# Mutations in a minibinder designed against endoribonuclease YbeY

Target, endoribonuclease YbeY from unclassified Chlamydiota: MHIHIFNEQSDLPIHSSQVKHLILFVLETFKKKYDEMSVYFVSEEKICAMHQTFFDDPTSTDCISFPMDNENDLGYTILGEIFVCPKAAIDYANAQKKDVFEELSHYVVHGMLHLLGFRDDQEKLKKEMFKKQQSIINKLKTKKLLLAKSQ

Starting minibinder: MKAKILNFEELIEFVKKSSENRTVRITYAPVQPGKFLVQFYVYDKGEVVTAMALLTEEEIERLKEETGFEIRPSPN

Computed backbone of the complex, before any changes:
């Protein structure tokens, strides 16, 4: 599988191999197979502009996901694209006195769950998605697959 | 390949330029009242070319007419 990592920001160091290993673990957990996807780490300015352009909301957000193919589509399958804001993780983790890289891992997992068809636009679905996200984060932590400052 | 964020006229030209002899997919999803996220992507020889735009329903119909491609619902 081709996993493209685009680092377009300098607020937080990004190690592409860590991101790829995290994503592959998530896909294996759901037994899903795709040929390609992309993850963009972007500035707060860029994610606010995207949020405004597509969703008419100029406020910052942690990530935006754009699903593309279904797993059962014929030929080359592209899971989609995730745009992640590391500045949002820094602000939240500092405010909550949490690890920034663990928070960033939450954003990538959250984006992956959206690409895999999970929804959070209803209270029941939101609760189920949150429970699944926390379960995946706990497994990643046990396997030492969370994002980290150093490789 | 980095995704491109385009307006309607840029998207039409990009689709025409990028689609020759390639497998093309164009999807739409509602994201605002009367507005849709449209994604265009092609795979060619191990390279993916992608673009996205916010379009009205009228612009989607014009895109279909001018390019001849099917536009399918996003898998959301």
């Amino acid at each position: 599988m081709h996993i493209h990592i685009f680092n377009e920001q300098s607020d937080l160091p990004i190690h592409s191999s860590q991101v790829k290993h995290l994503i592959l673990f998530v896909l294996e957990t759901f037994k899903k197979k795709y040929d390609e996807m992309s993850v963009y780490f972007v500035s707060e300015e860029k994610i606010c502009a995207m949020h405004q352009t597509f969703f008419d909301d100029p406020t910052s957000t942690d990530c935006i996901s754009f699903p593309m193919d279904n797993e059962n589509d014929l030929g080359y399958t592209i899971l989609g694209e995730i745009f992640v804001c590391p500045k949002a993780a820094i602000d939240y983790a500092n405010a909550q006195k949490k690890d920034v890289f663990e928070e960033l891992s939450h954003y990538v997992v959250h984006g992956m769950l959206h690409l895999l068809g999970f929804r959070d636009d209803q209270e029941k679905l939101k609760k189920e998605m949150f429970k699944k996200q926390q379960s995946i984060i706990n497994k990643l932590k046990t396997k030492k697959l969370l994002l980290a400052k150093s490789q | 390949m980095k995704a491109k964020i385009l307006n309607f006229e840029e998207l039409i030209e990009f689709v025409k330029k990028s689609s020759e002899n390639r497998t093309v997919r164009i999807t739409y999803a509602p994201v605002q009242p009367g507005k849709f996220l449209v994604q265009f992507y092609v795979y060619d020889k191990g390279e993916v070319v992608t673009a996205m735009a916010l379009l009205t329903e009228e612009e989607i119909e014009r895109l279909k007419e001018e390019t001849g491609f099917e536009i399918r619902p996003s898998p959301n």

All structures and all effects on binding described here are computed estimates, not measurements.

## Gln39His + Met52Pro

In the starting binder, the current lead, Gln39 grazes target Phe66, Pro67 and Met68, and Met52 rests against target Phe54, Phe66 and Phe83. Predicted affinity falls sharply, and no reliable pose emerges. Proline probably disrupts the third strand and removes aromatic packing, although His39 may contribute.

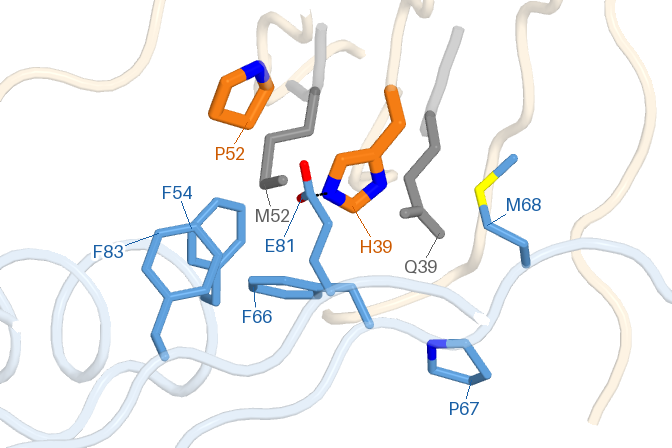
Gln39His + Met52Pro (old side chains gray, new orange) near target Phe54, Phe66, Met68 and Phe83 (blue). Each close-up shows one of several predicted models, with close polar atoms joined by dashes; the text follows the consensus of the predictions, so the two can differ.

## Gln39Leu + Thr50Val

Binder Gln39, on the second strand, lightly contacts target Phe66 to Met68, while Thr50, on the third, packs against target Met68. The pair is predicted to be strongly affinity-reducing. The complex cannot be modelled confidently, but both mutations remove polar groups that may be needed near target Glu81.

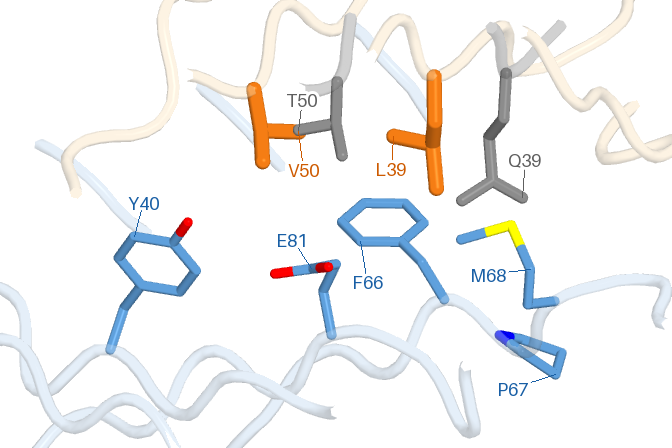
Gln39Leu + Thr50Val with target Tyr40, Phe66, Met68 and Glu81.

## Ile5Phe + Met52Ser

Binder loop residue Ile5 contacts target Met50 and Phe54, and Met52 meets the three target phenylalanines. The variant is modelled as a far weaker binder, with no dependable pose. Serine may be too small and polar for this patch, or Phe5 too bulky.

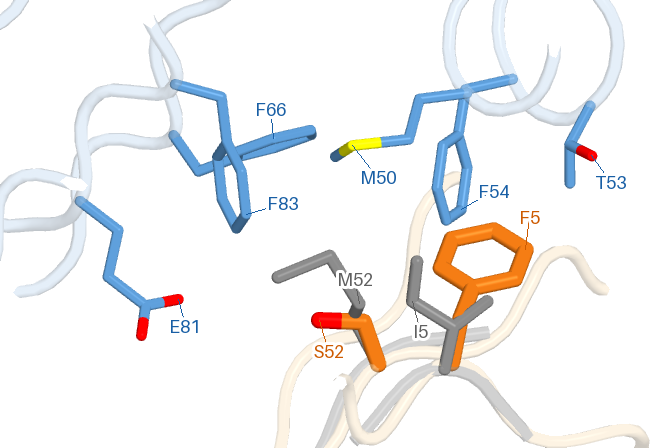
Ile5Phe + Met52Ser laid onto the earlier design's pose, with target Met50, Phe54, Phe66 and Phe83.

## Gln32Arg + Tyr41Gln

Binder Gln32 hydrogen-bonds to the backbone of target Thr53 and Phe54. Binder Tyr41 hydrogen-bonds to target Met68 and Asp69 and packs against both and Ile78. The mutations are expected to make the binder less potent. Arg32 forms a salt bridge with target Asp56 and Gln41 a hydrogen bond with Glu81, which apparently do not repay the lost backbone bonds and ring packing.

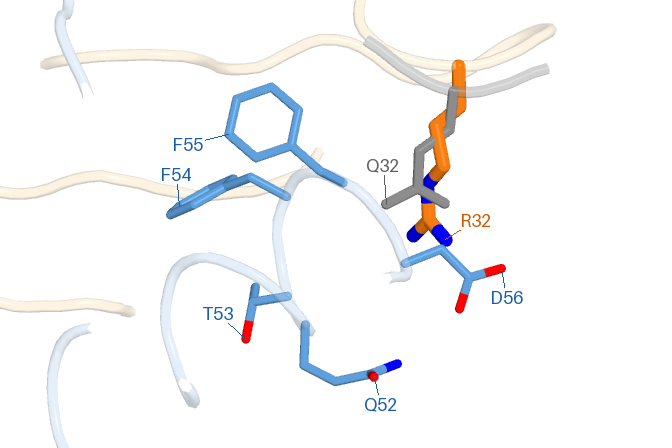
Gln32Arg with target Thr53, Phe54, Phe55 and Asp56.

## Arg25Lys

On the binder's first strand, Arg25 pairs with target Asp69 and hydrogen-bonds to the backbone of Leu74 and Tyr76. Introducing lysine improves predicted binding, and this design becomes the current lead. Lys25 keeps the Asp69 and Tyr76 interactions and adds packing on target Ile78. Binder Thr27 now reaches target Met68, and Gln39 bonds to the target Phe66 backbone, so the gain may reflect a broader resettling, despite some lost hydrogen bonds.

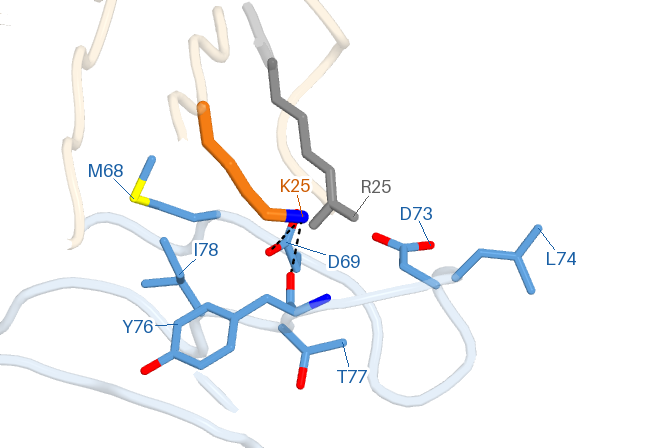
Arg25Lys with target Asp69, Leu74, Tyr76 and Ile78.

## Ile5Asp + Tyr43Lys

Binder Ile5 lies against target Met50 and Phe54, and Tyr43 against target Tyr76. Relative to the current lead, the pair is predicted to disfavor complex formation. Asp5 gains a salt bridge with target Lys46, while Lys43 makes only glancing contacts. Giving up hydrophobic packing at both sites is the likely cost.

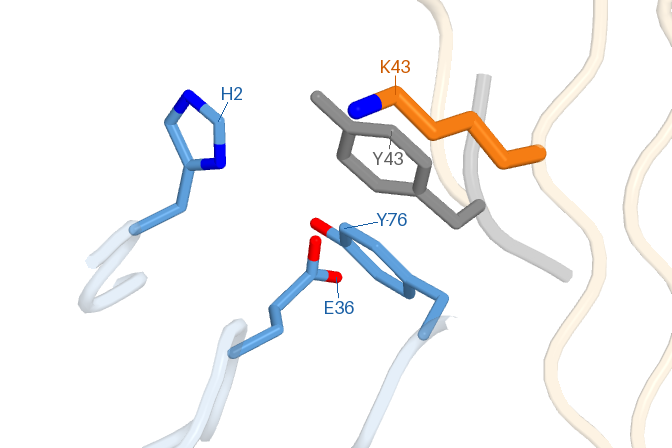
Tyr43Lys with target His2, Glu36 and Tyr76.

## Leu37Lys + Thr50Lys

Binder Leu37 contacts target Phe54 and Phe66, and Thr50 now hydrogen-bonds to target Tyr40 and Glu81. Computed affinity decreases. Lys37 still meets both rings, and Lys50 forms salt bridges with target Glu36 and Glu81 but loses the Tyr40 bond. The cost of partly burying two charges may outweigh the new pairings.

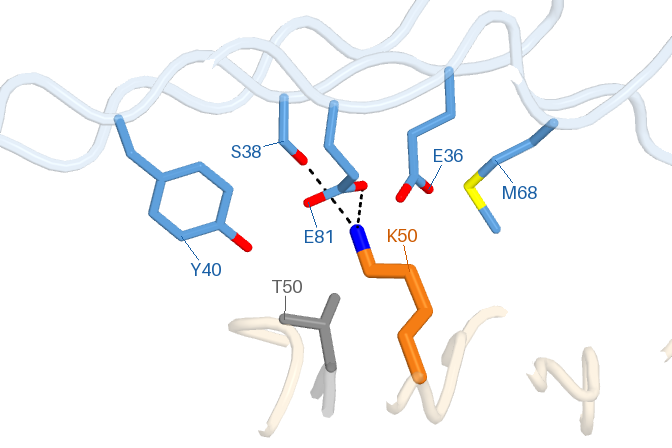
Thr50Lys with target Glu36, Ser38, Tyr40 and Glu81.

## Ala3Gly + Ala53Lys

Binder Ala3 packs against target Tyr40 and Phe83, whereas Ala53, on the third strand, only brushes target Phe54. The change is predicted to reduce affinity greatly and yields no trustworthy pose. Glycine removes a packing methyl group and lysine may crowd the binder's fold, but this design cannot separate the two.

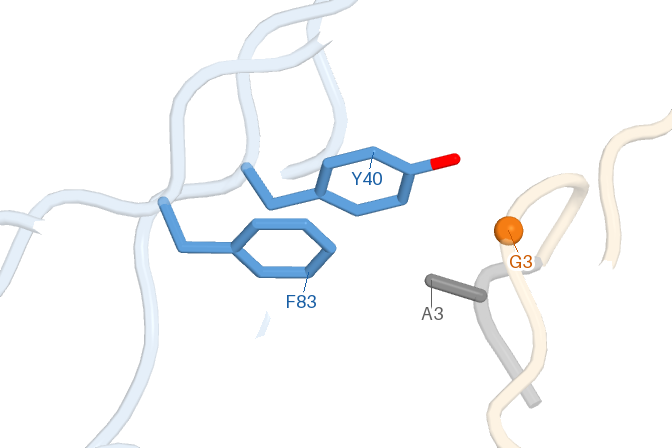
Ala3Gly with target Tyr40 and Phe83.

## Lys2Asn + Asn76Asp

Near the binder's termini, Lys2 contacts target Phe6 and Tyr40, and Asn76 grazes target Gly117 and Arg119. The variant is the stronger binder in prediction and becomes the current lead. Asn2 keeps both aromatic contacts, Asp76 stays marginally in touch with Arg119, and binder Thr50 loses its bond to target Glu81. These contacts do not explain the gain.

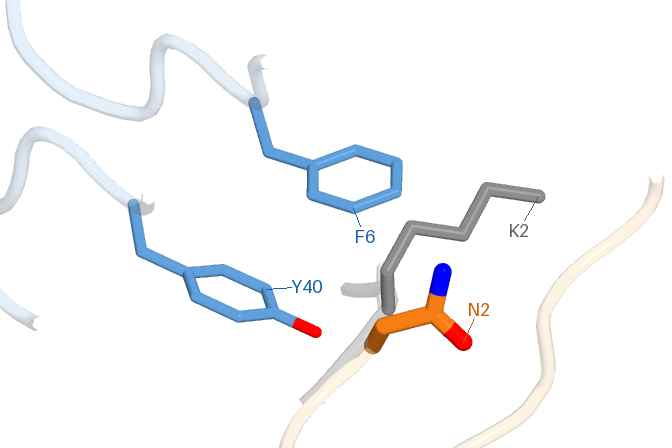
Lys2Asn with target Phe6 and Tyr40.

## Val31Ser + Tyr43Phe

Binder Val31 leans on target Phe55, and Tyr43 on target Tyr76 and Ile78. The mutations are expected to leave the binder much less potent, and its placement becomes uncertain. Serine gives up a nonpolar surface suited to Phe55, though the missing tyrosine hydroxyl could also matter.

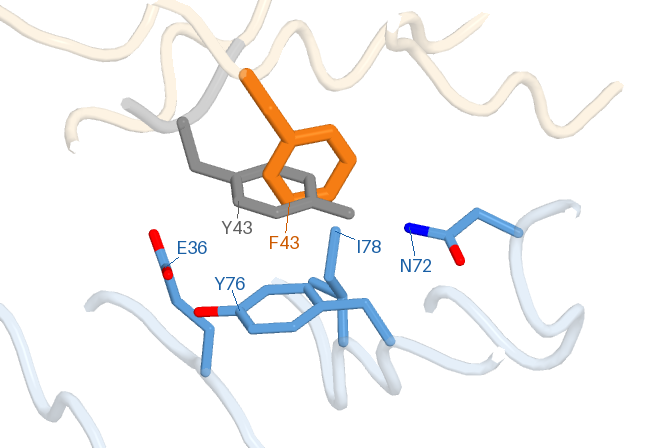
Tyr43Phe with target Glu36, Tyr76 and Ile78.

## Val31Ile + Ala53Lys

Binder Val31 packs against target Phe55, and Ala53 sits at the fringe of target Phe54. Introducing both mutations brings a steep decline in predicted binding, with no credible pose. Lys53 has now accompanied this result twice, which casts suspicion on it without clearing Ile31.

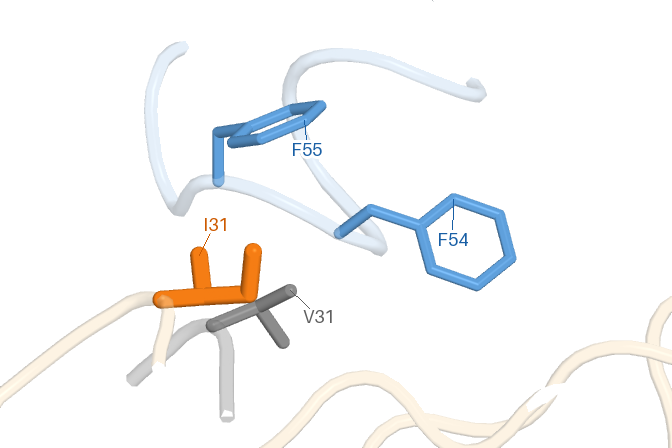
Val31Ile with target Phe54 and Phe55.

## Tyr41Ser + Tyr43His

Binder Tyr41 now hydrogen-bonds to target Glu36 and Ser38 and packs against Glu36, Met68, Ile78 and Glu81. Binder Tyr43 covers target Tyr76 and Ile78. In the model, the pair strongly disfavors complex formation. Ser41 bonds to target Glu81 and His43 to Glu36, but neither packs against Ile78 or Tyr76, suggesting that small polar replacements cannot match the tyrosines' coverage.

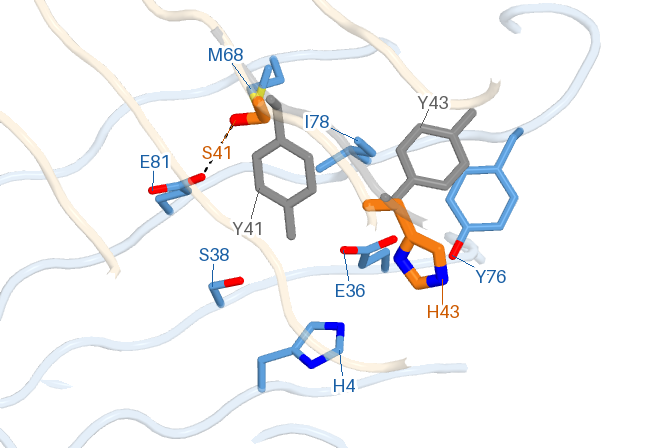
Tyr41Ser + Tyr43His with target Glu36, Met68, Tyr76, Ile78 and Glu81.

## Ala3Gly + Lys25Arg

Binder Ala3 contacts target Tyr40 and Phe83, while Lys25 engages target Asp69, Tyr76 and Ile78. Predicted affinity increases, making this design the current lead. Gly3 trades side-chain packing for a backbone hydrogen bond to target Lys46, perhaps through added flexibility. Arg25 keeps the salt bridge and backbone bond and packs against target Met68 and Ile78.

Because lysine was preferred earlier, either Gly3 supplies the gain or the preference at position 25 depends on context. That glycine is tolerated here also points to Lys53 as the liability in Ala3Gly + Ala53Lys.

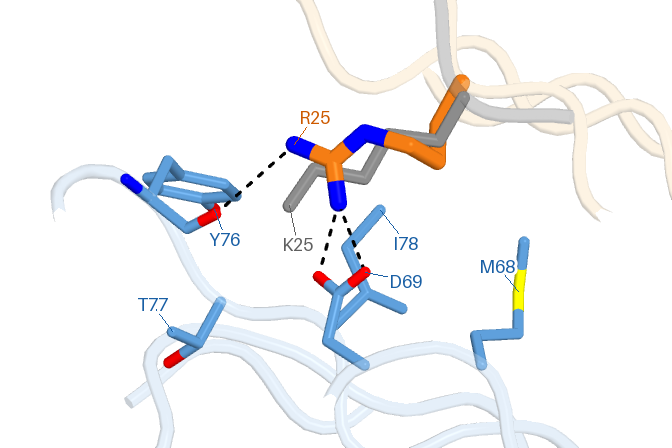
Lys25Arg with target Met68, Asp69, Tyr76 and Ile78.

## Arg25Ile + Pro75Val

Binder Arg25 pairs with target Asp69 and bonds to the Tyr76 backbone, and Pro75 lies along the target loop from Pro67 to Asn70. The combination is computed to be strongly affinity-reducing. Ile25 retains only its contact with target Ile78, and Val75 scarcely reaches the loop. Both the lost polar interactions and the lost proline packing plausibly contribute.

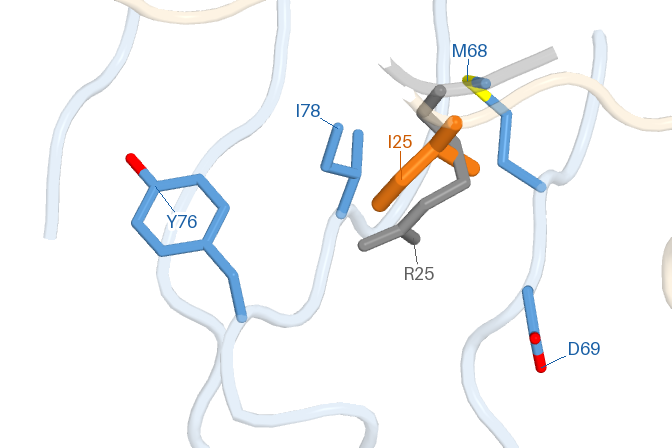
Arg25Ile with target Met68, Asp69, Tyr76 and Ile78.

## Gly3Ala + Met52Leu

Binder Gly3 bonds through its backbone to target Lys46, and Met52 contacts target Phe54, Phe66 and Phe83. The variant is predicted to be the weaker binder. Ala3 keeps the Lys46 bond and adds contacts with target Glu8, Tyr40 and Phe83, while Leu52 meets the same three rings. The contacts offer no explanation, though branched leucine may fit less well than flexible methionine.

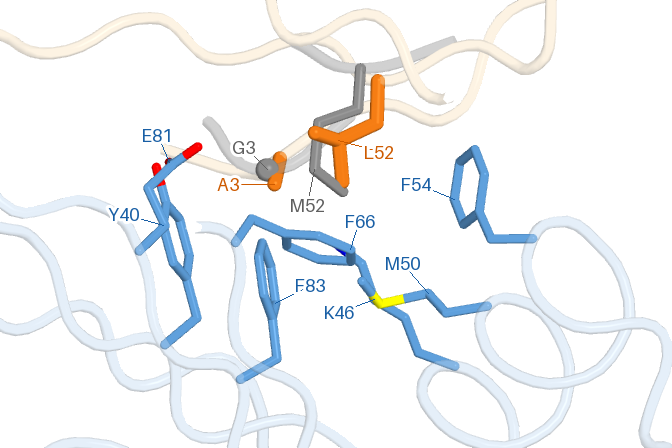
Gly3Ala + Met52Leu with target Tyr40, Lys46, Phe54, Phe66 and Phe83.

## Leu37Ala + Ser74Ala

Binder Leu37 rests on target Phe54 and Phe66, and loop residue Ser74 skims target Pro67 and Met68. The mutations are expected to make the binder more potent and are carried into the current lead. Both alanines keep their predecessors' contacts. A smaller residue at 37 may ease crowding against the rings, but its effect is not isolated.

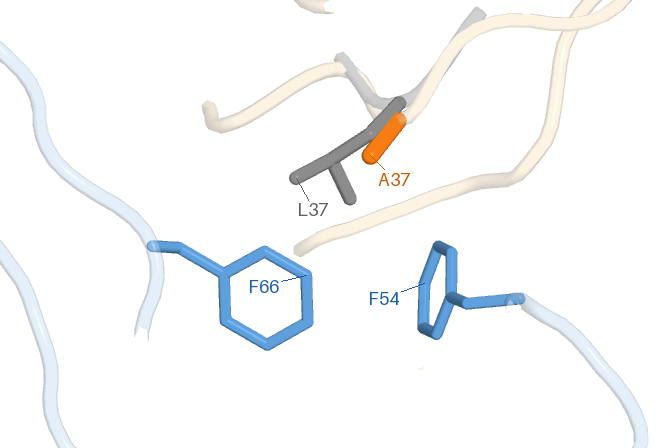
Leu37Ala with target Phe54 and Phe66.

## Gly46Ala + Thr50Gly

Binder loop residue Gly46 grazes target His2 and His4, and Thr50 hydrogen-bonds to target Tyr40. Introducing the pair lowers predicted binding. Neither new residue holds a steady contact with the target. Glycine may also loosen the strand, but the valine, lysine and glycine variants at 50 all lack the threonine hydroxyl, a possible common cause.

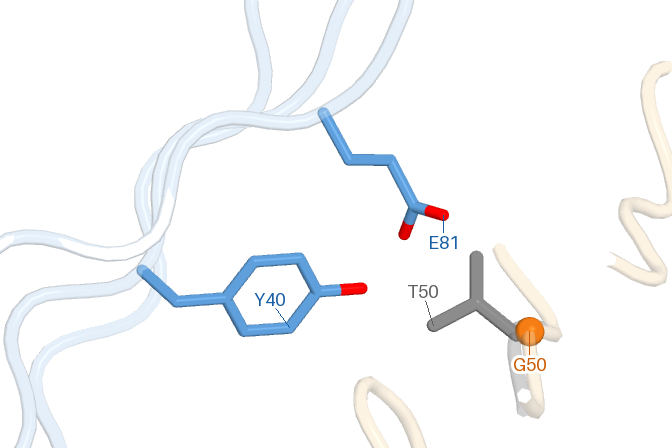
Thr50Gly with target Tyr40 and Glu81.

## Final design and target preferences

The best design is the one obtained with Leu37Ala + Ser74Ala. It is predicted to bind far better than the starting binder, with a confidently modelled interface, and carries Lys2Asn + Ala3Gly + Leu37Ala + Ser74Ala + Asn76Asp, with position 25 back to arginine.

Final minibinder: MNGKILNFEELIEFVKKSSENRTVRITYAPVQPGKFAVQFYVYDKGEVVTAMALLTEEEIERLKEETGFEIRPAPD

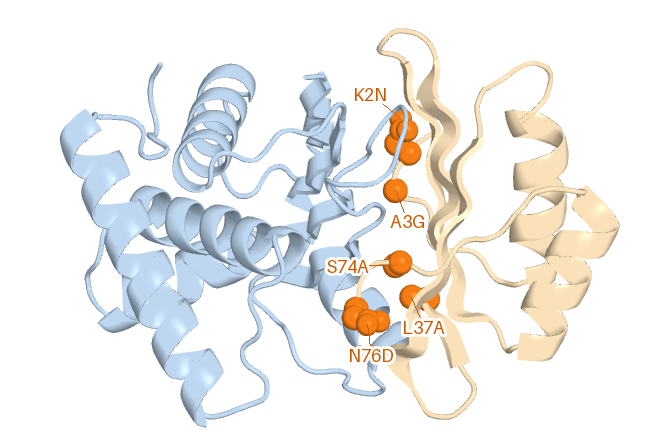
The final complex, with the target pale blue, the binder pale orange and side chains that differ from the start as orange spheres.

The predictions favor nonpolar coverage of the target's Phe54, Phe55, Phe66 and Phe83 patch, supplied by binder Ile5, Val31, Met52, Leu54 and a small residue at 37. They also favor tyrosines at binder positions 41 and 43 over target Met68, Tyr76 and Ile78, with binder Pro75 against the target loop at Pro67 to Asn70.

The preferred polar contacts are arginine or lysine at binder position 25 for target Asp69, glutamines at 32 and 39 for the backbone of target Thr53, Phe54 and Phe66, and threonine at 50 for target Tyr40. A flexible Gly3 in the binder appears to suit target Lys46.

The predictions argue against proline or serine at binder position 52, lysine at 53, shrinking the tyrosines, and trading packing or established hydrogen bonds for new salt bridges. Since nearly all mutations come in pairs, these single-position preferences remain inferences.